Designing a minibinder for a Mycobacterium transcriptional regulatory protein

The target is a transcriptional regulatory protein from Mycobacterium, possibly just one domain of it.

Target sequence: MPSNAVSGGPLHERVSVIIDTLYEGLISSDSRAIETLRRALPNNRAELERHYPRTAAELASWHQSWATACQKAFADLNVDPDRVREVAAFIPGAMRGITSERQLGTYSDLDQARRGLTNAIVAYLKNSGTP

Starting binder sequence: SSRFIRLLILAAEETDDDDVIKEVTKAFPILLEGADEDDFDFFLYFLDYVKDRPNTREEVKSASKELIKKAAENKNEALIIRAIAFWDSISS

Co-folded model of the target and the binder:
Amino acid sequence: MPSNAVSGGPLHERVSVIIDTLYEGLISSDSRAIETLRRALPNNRAELERHYPRTAAELASWHQSWATACQKAFADLNVDPDRVREVAAFIPGAMRGITSERQLGTYSDLDQARRGLTNAIVAYLKNSGTP
Amino acid sequence: SSRFIRLLILAAEETDDDDVIKEVTKAFPILLEGADEDDFDFFLYFLDYVKDRPNTREEVKSASKELIKKAAENKNEALIIRAIAFWDSISS
């Protein structure tokens, strides 16, 4: 039997929804406010926490909510929760990298990049295998 | 979502960066689409915080109108009255 890494199933669909939802947030019309904030903030975590502790706390709260949502998204599937935590940790950065590369003109088809990321995540979660 | 709204407004206040404040204020129509009624105090507090900034005067006026529209859509009379009072305070 060939690999079912390209098949649509409950896991693939759930990963696709997560990726597409985050992508829509990154390209939303409030992205200029986000970009402007990123330029105003220190890019060092220790400086961020020291100088802007309320902002740092809200970012941490967002990341925690995101991690919890990812665990809930796969809760009824037999997927290793440690791998889900790892995936939750890297998806936002991976998506920001993809959209940033489009702005520089290195990716002309974000759909292709999103499909590749989705397929890689599905393969990683399937490969964990063990209940 | 409310958490994203809170991040942007809180960060605009804490950084006190004029460009961040301007862009967050300009984004109010989109931010209000995701807001619930519990977020209204946060929006009014923020607009009051930045109301006297010369470089955001037009953005504050526009955001204040959007807040009135959102309060009216929710049919929340107390919030409508507060939003109109804020508009009156900046329009004189």

All structures and binding effects here are computed rather than measured, and they may be mistaken.

1. What do R3→E, V20→I and A78→K do to the starting binder, our first template? Predicted affinity decreases. In binder helix 1, R3 hydrogen-bonds to target S61 and S65, whereas glutamate keeps only a contact with W62. In helix 2, I20 adds target A40 to valine's T36 and L37, and position 78 stays off the interface. The lost hydrogen bonds may matter, but no mutation is isolated.

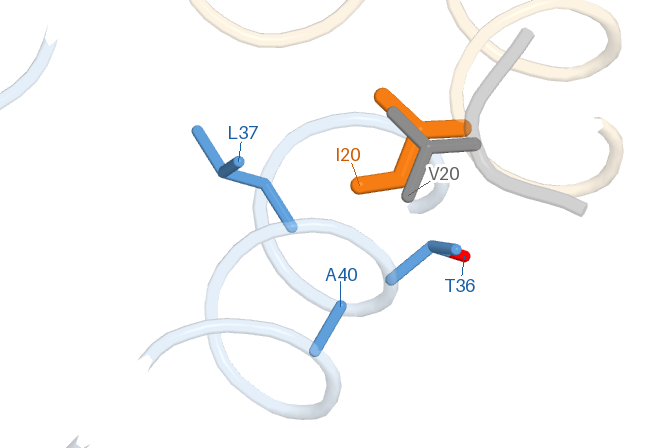
V20→I beside target T36, L37 and A40, with the old side chain gray, the new one orange and target residues blue. Here and below, any dashes link polar atoms that lie close in one sampled model; some don't hold up in repeat predictions, and the text doesn't count them.

2. How does the binder fare with F4→V, R6→F and E13→R, all in helix 1? Predicted affinity decreases sharply, and the binder cannot be placed reliably. In the template, F4 rests against target I34, R6 grazes E58, and E13 forms a salt bridge with R54. Shrinking a hydrophobic side chain and putting arginine opposite arginine are both plausible costs.

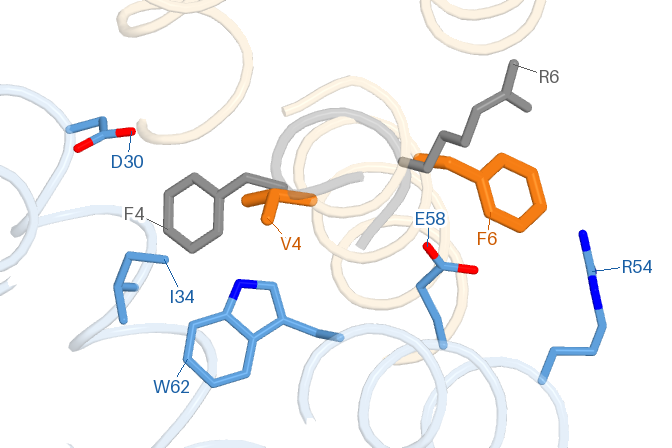
F4→V and R6→F overlaid on the template's pose, with target D30, I34, R54, E58 and W62.

3. What follows from E14→R, E23→H and L31→M? There is a large decrease in predicted affinity, with no dependable binding position. E14, in helix 1, normally hydrogen-bonds to the backbone of target R54 and T55 and to the T55 side chain. Arginine cannot accept hydrogen bonds as a carboxylate does. Helix 2 may contribute too, since E23 pairs with target R32 and L31 brushes D30.

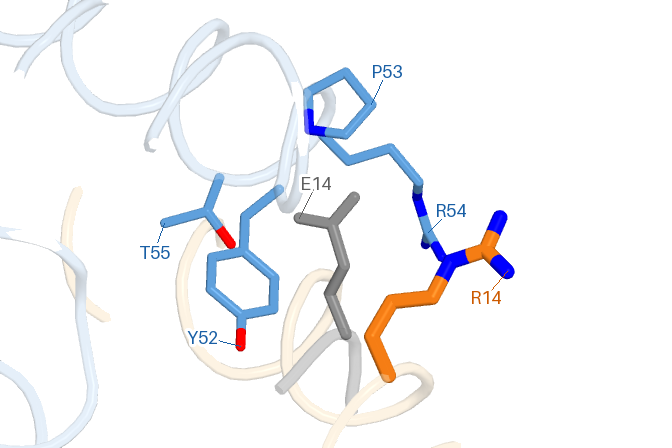
E14→R overlaid on the template's pose, with target Y52, P53, R54 and T55.

4. And if the mutations are L10→I, D19→K and G34→D? Predicted affinity increases, and this design becomes the template. In helix 1, branched I10 reaches target T55 and E58 as well as leucine's partner R54. Position 19 in helix 2 trades a faint contact with target T36 for one with A40. The binder's loop residue D34 gains a hydrogen bond to target S29, despite the like-charged D30 nearby. The credit cannot be divided among them.

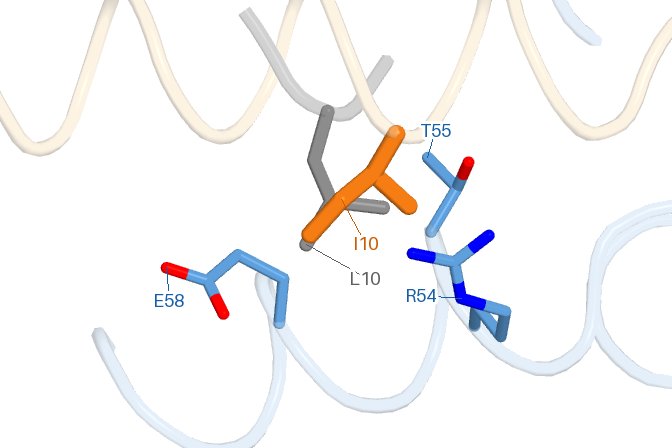
L10→I next to target R54, T55 and E58.

5. What comes of A11→V, I30→V and I81→Q together? Predicted affinity decreases, and the binder shifts. In helix 1, V11 touches target L41 and T55 in addition to alanine's L37. In helix 2, binder I30 lies against target S29 and A33, while the shorter valine only skims D30. Position 81 makes no lasting contact. Crowding at 11 or thinner packing at 30 could be responsible.

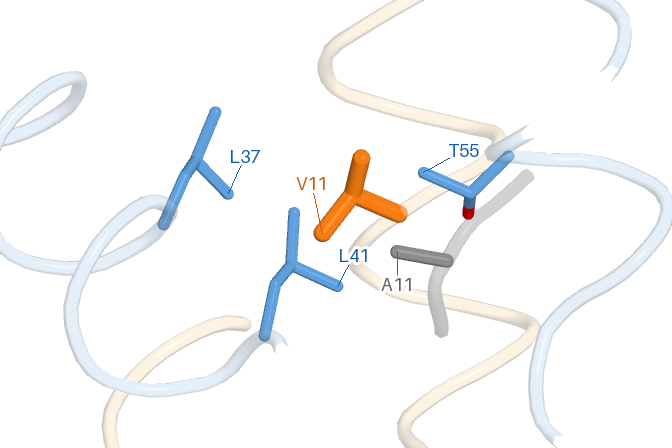
A11→V with target L37, L41 and T55.

6. How does helix 1 respond to L7→T, A11→R and E14→Q? Predicted affinity decreases steeply, leaving the complex uncertain. Binder L7 ordinarily sits among target I34, L37, E58, L59 and W62, a mostly hydrophobic site that threonine would fill poorly. Arginine adds bulk and charge where A11 meets target L37, and glutamine removes the charge from E14's hydrogen-bond network. Any of these could contribute.

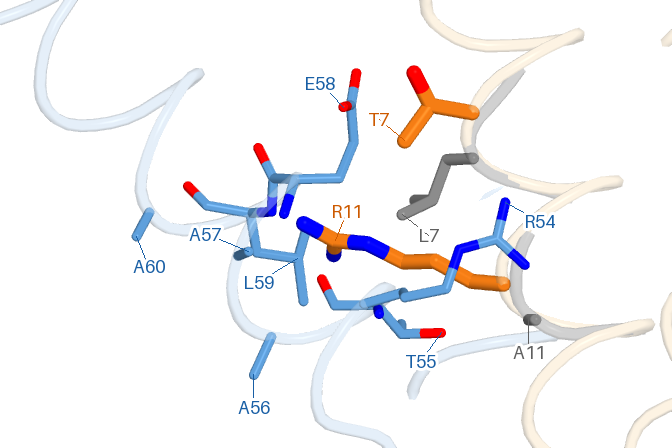
L7→T and A11→R overlaid on the template's pose, with target residues R54 through A60.

7. What is the effect of R3→A, V20→I and K70→R? The result is a decrease in predicted affinity. A3 gives up arginine's contact with target W62 and hardly reaches E58. I20 extends from target A40 to T36 and L37, while position 70 in helix 4 remains off the interface. As in design 1, losing R3 coincides with enlarging V20, so their effects stay entangled.

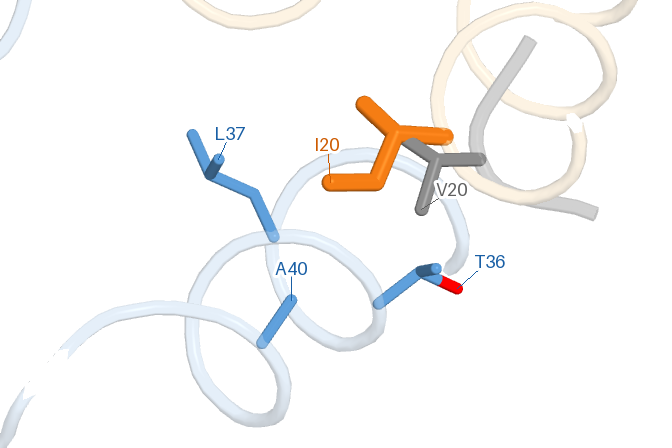
V20→I near target T36, L37 and A40, with the old binder overlaid on the new pose.

8. What does A27→L do in helix 2? Predicted affinity decreases. Alanine sits against target A33, but leucine meets the charged D30 instead. Elsewhere, binder L7 loses target L37, and T15 loses its hydrogen bond to Y52. This suggests that a small side chain lets the helices seat more closely.

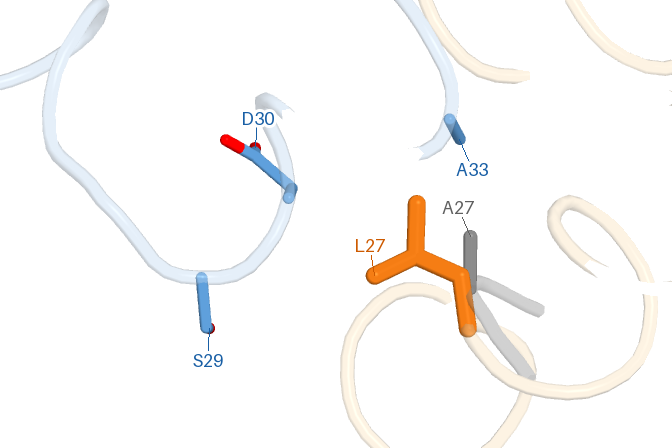
A27→L near target S29, D30 and A33, with the old binder overlaid on the new pose.

9. What about A11→T by itself? The binder's predicted affinity decreases, and its position changes. Threonine keeps target L37 and adds L41 and T55, but binder L7 loses L37 and W62, and the hydrogen bond from T15 to target Y52 disappears. The branched side chain seems to gain local contacts at its neighbors' expense.

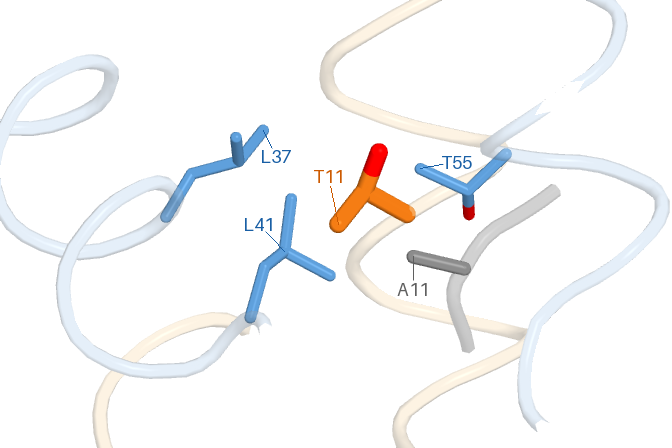
A11→T among target L37, L41 and T55.

10. What happens with L7→K alone? A large decrease in predicted affinity follows, and no trustworthy arrangement emerges. Lysine would bring a charge into leucine's place among target I34, L37, L59 and W62, and nearby E58 apparently cannot compensate. Together with design 6, this points to a need for a hydrophobic side chain here.

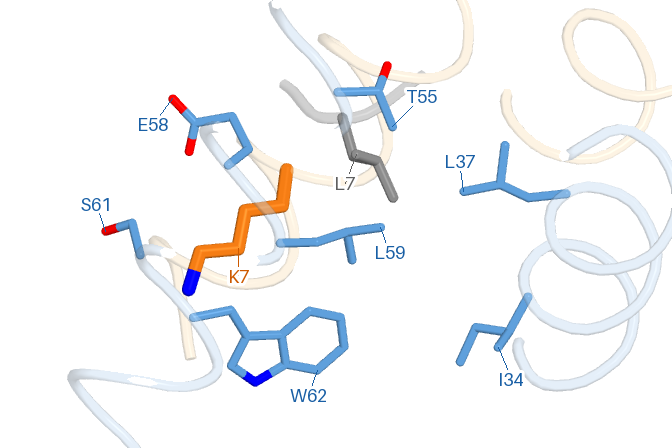
L7→K with target I34, L37, T55, E58, L59, S61 and W62.

11. How does A11→V behave on its own? Predicted affinity decreases greatly. Valine touches target T55 instead of L37, and binder T15 again loses its bond to target Y52. Since threonine also costs predicted affinity, space here is probably tight. The contacts do not explain why valine fares worse alone than in design 5.

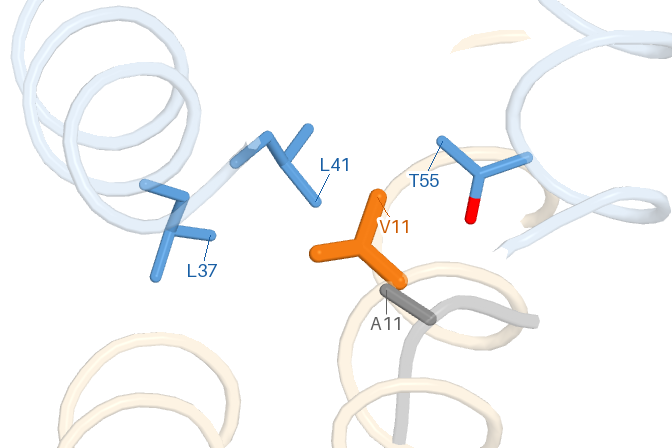
A11→V beside target L37, L41 and T55.

12. Where do S1→R, D17→Y and V24→L lead? They bring a steep decrease in predicted affinity and an unresolved binding position. In the template, loop residues S1 and D17 lightly touch target D30 and Y52 respectively, and V24 in helix 2 just reaches L37. Every replacement is larger, so crowding is possible, but such faint contacts identify no cause.

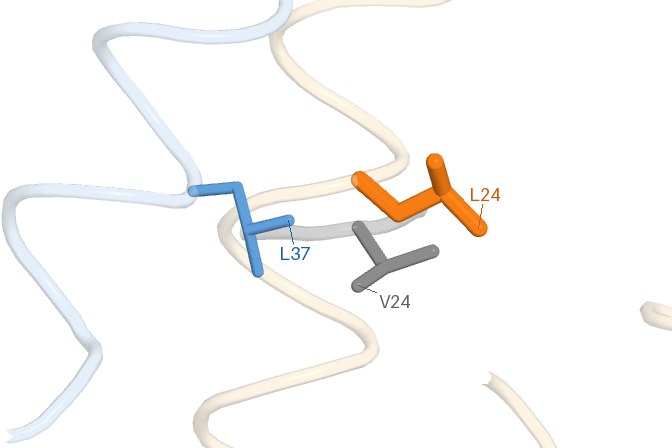
V24→L overlaid on the template's pose, near target L37.

13. What does E23→Q change in helix 2? Predicted affinity holds about steady, and the template is kept. Glutamine preserves the contact with target A40 and adds T36. Glutamate has no salt bridge in this template, which may explain why its charge is dispensable.

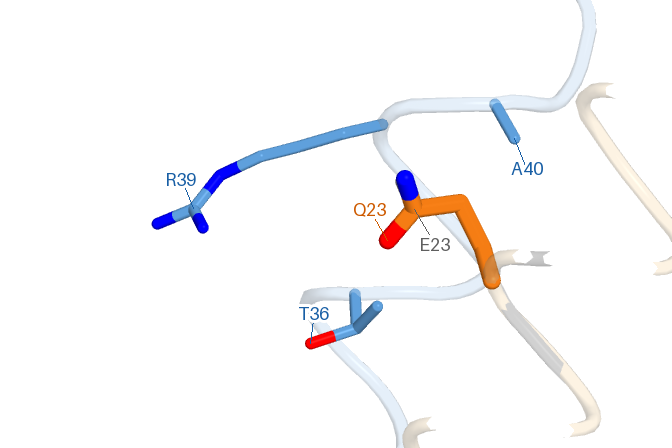
E23→Q with target T36, R39 and A40.

14. How do D34→S, E66→A and I90→V play out? Predicted affinity decreases, and the binder moves. Serine lacks aspartate's hydrogen bond to target S29, and binder F4 and L7 both lose target W62. Positions 66 and 90, in helices 4 and 5, have no lasting target contact. D34 may help orient the binder, although the distant mutations could act through its fold.

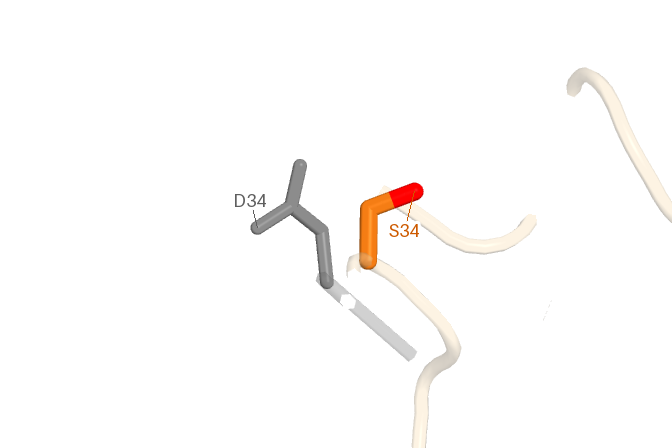
D34→S with the old binder overlaid on the new pose and no target residue close enough to draw.

15. What results from L31→V in helix 2? Predicted affinity increases, making this the new template. Leucine presses against target D30 and A33, whereas valine only brushes D30 and I34. Binder F4 gains target S31, and target L37 exchanges binder L7 and A11 for E23 and V24. Trimming the side chain may let helix 2 settle more comfortably.

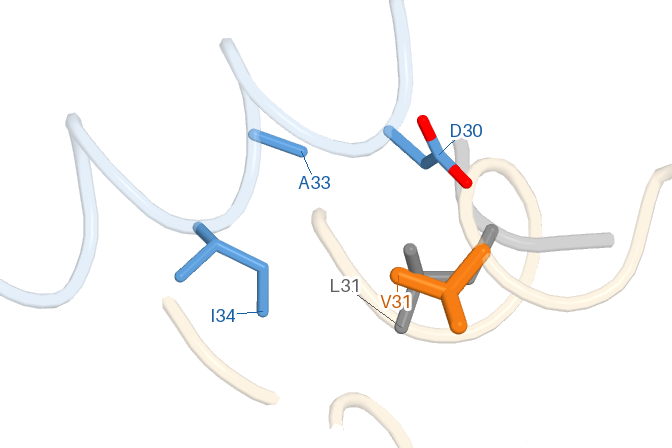
L31→V near target D30, A33 and I34.

16. What if E14→D, E23→D and V31→A are combined? Predicted affinity decreases. D14 keeps the hydrogen bonds and gains a salt bridge to target R54, but loses P53, and neighboring T15 loses its bond to target Y52. Position 23 moves from target L37 to A40, and A31 faintly touches S29 and A33. All three side chains are shorter, and lost reach may outweigh the new salt bridge.

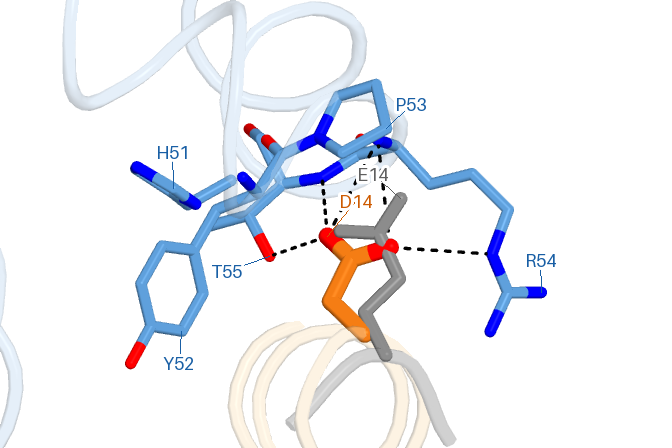
E14→D with target H51, Y52, P53, R54 and T55.

17. How do F4→M, E14→M and T15→I fare? Predicted affinity decreases by a wide margin, with no reliable placement. The template's F4 ring spans target D30, S31, I34 and W62, while E14 hydrogen-bonds to R54 and T55, and loop residue T15 to Y52. Nonpolar side chains at 14 and 15 cannot reproduce that network, though losing the ring may also count.

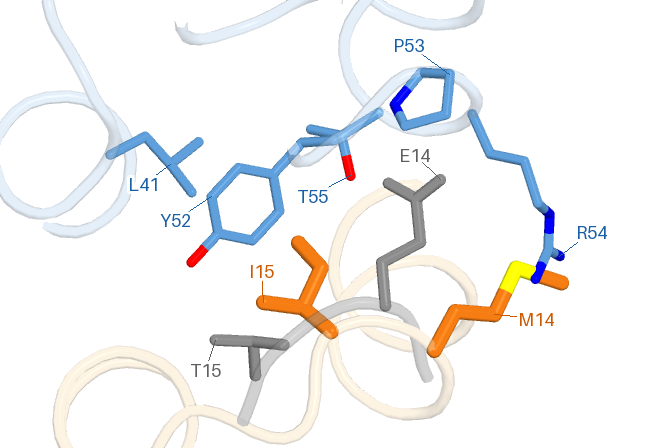
E14→M and T15→I overlaid on the template's pose, with target L41, Y52, P53, R54 and T55.

18. What does E23→Q do now that V31 is present? Predicted affinity is essentially unchanged, so the template stays. Both side chains rest against target L37, a contact that needs no charge.

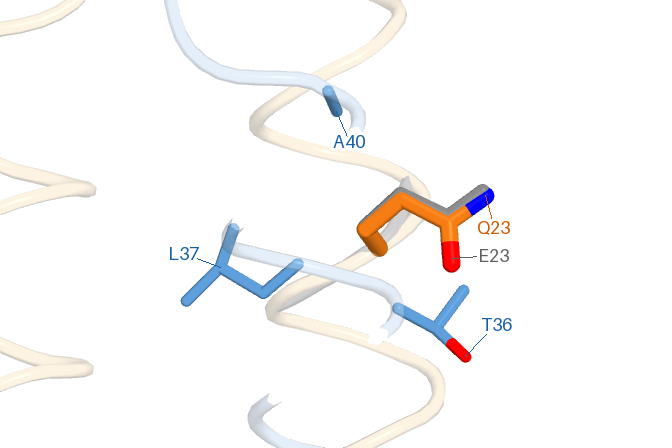
E23→Q with target T36, L37 and A40.

The best is design 15, which carries L10→I, D19→K, L31→V and G34→D and has much higher predicted affinity than the starting binder.

Final sequence: SSRFIRLLIIAAEETDDDKVIKEVTKAFPIVLEDADEDDFDFFLYFLDYVKDRPNTREEVKSASKELIKKAAENKNEALIIRAIAFWDSISS

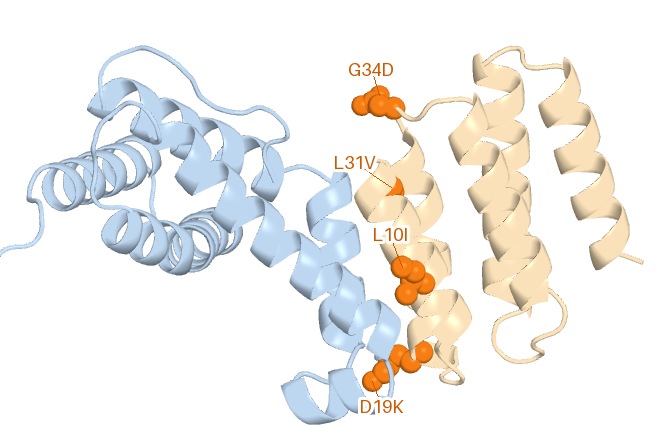
The final complex, with the target pale blue, the binder pale orange and the mutated side chains as orange spheres.

The predictions favor a hydrophobic face on binder helix 1, with F4, L7 and L8 against target I34, L7 reaching L59 and W62, and I10 beside R54, T55 and E58. Polar side chains complete it: binder R6 pairs with target E58, E13 with R54, E14 hydrogen-bonds to R54 and T55, and T15 to Y52. Most of these were changed only in combination, so their individual importance is inferred.

Along target A33, L37 and A40, the predictions favor compact side chains, notably binder A11 and A27, with valine preferred to leucine at 31. Position 23 accepts glutamate or glutamine. They disfavor lysine at 7, added bulk at 11 or 27 and, less certainly, losing the carboxylate at 14. Extra local contacts are not enough to raise predicted affinity when the rest of the interface is disturbed.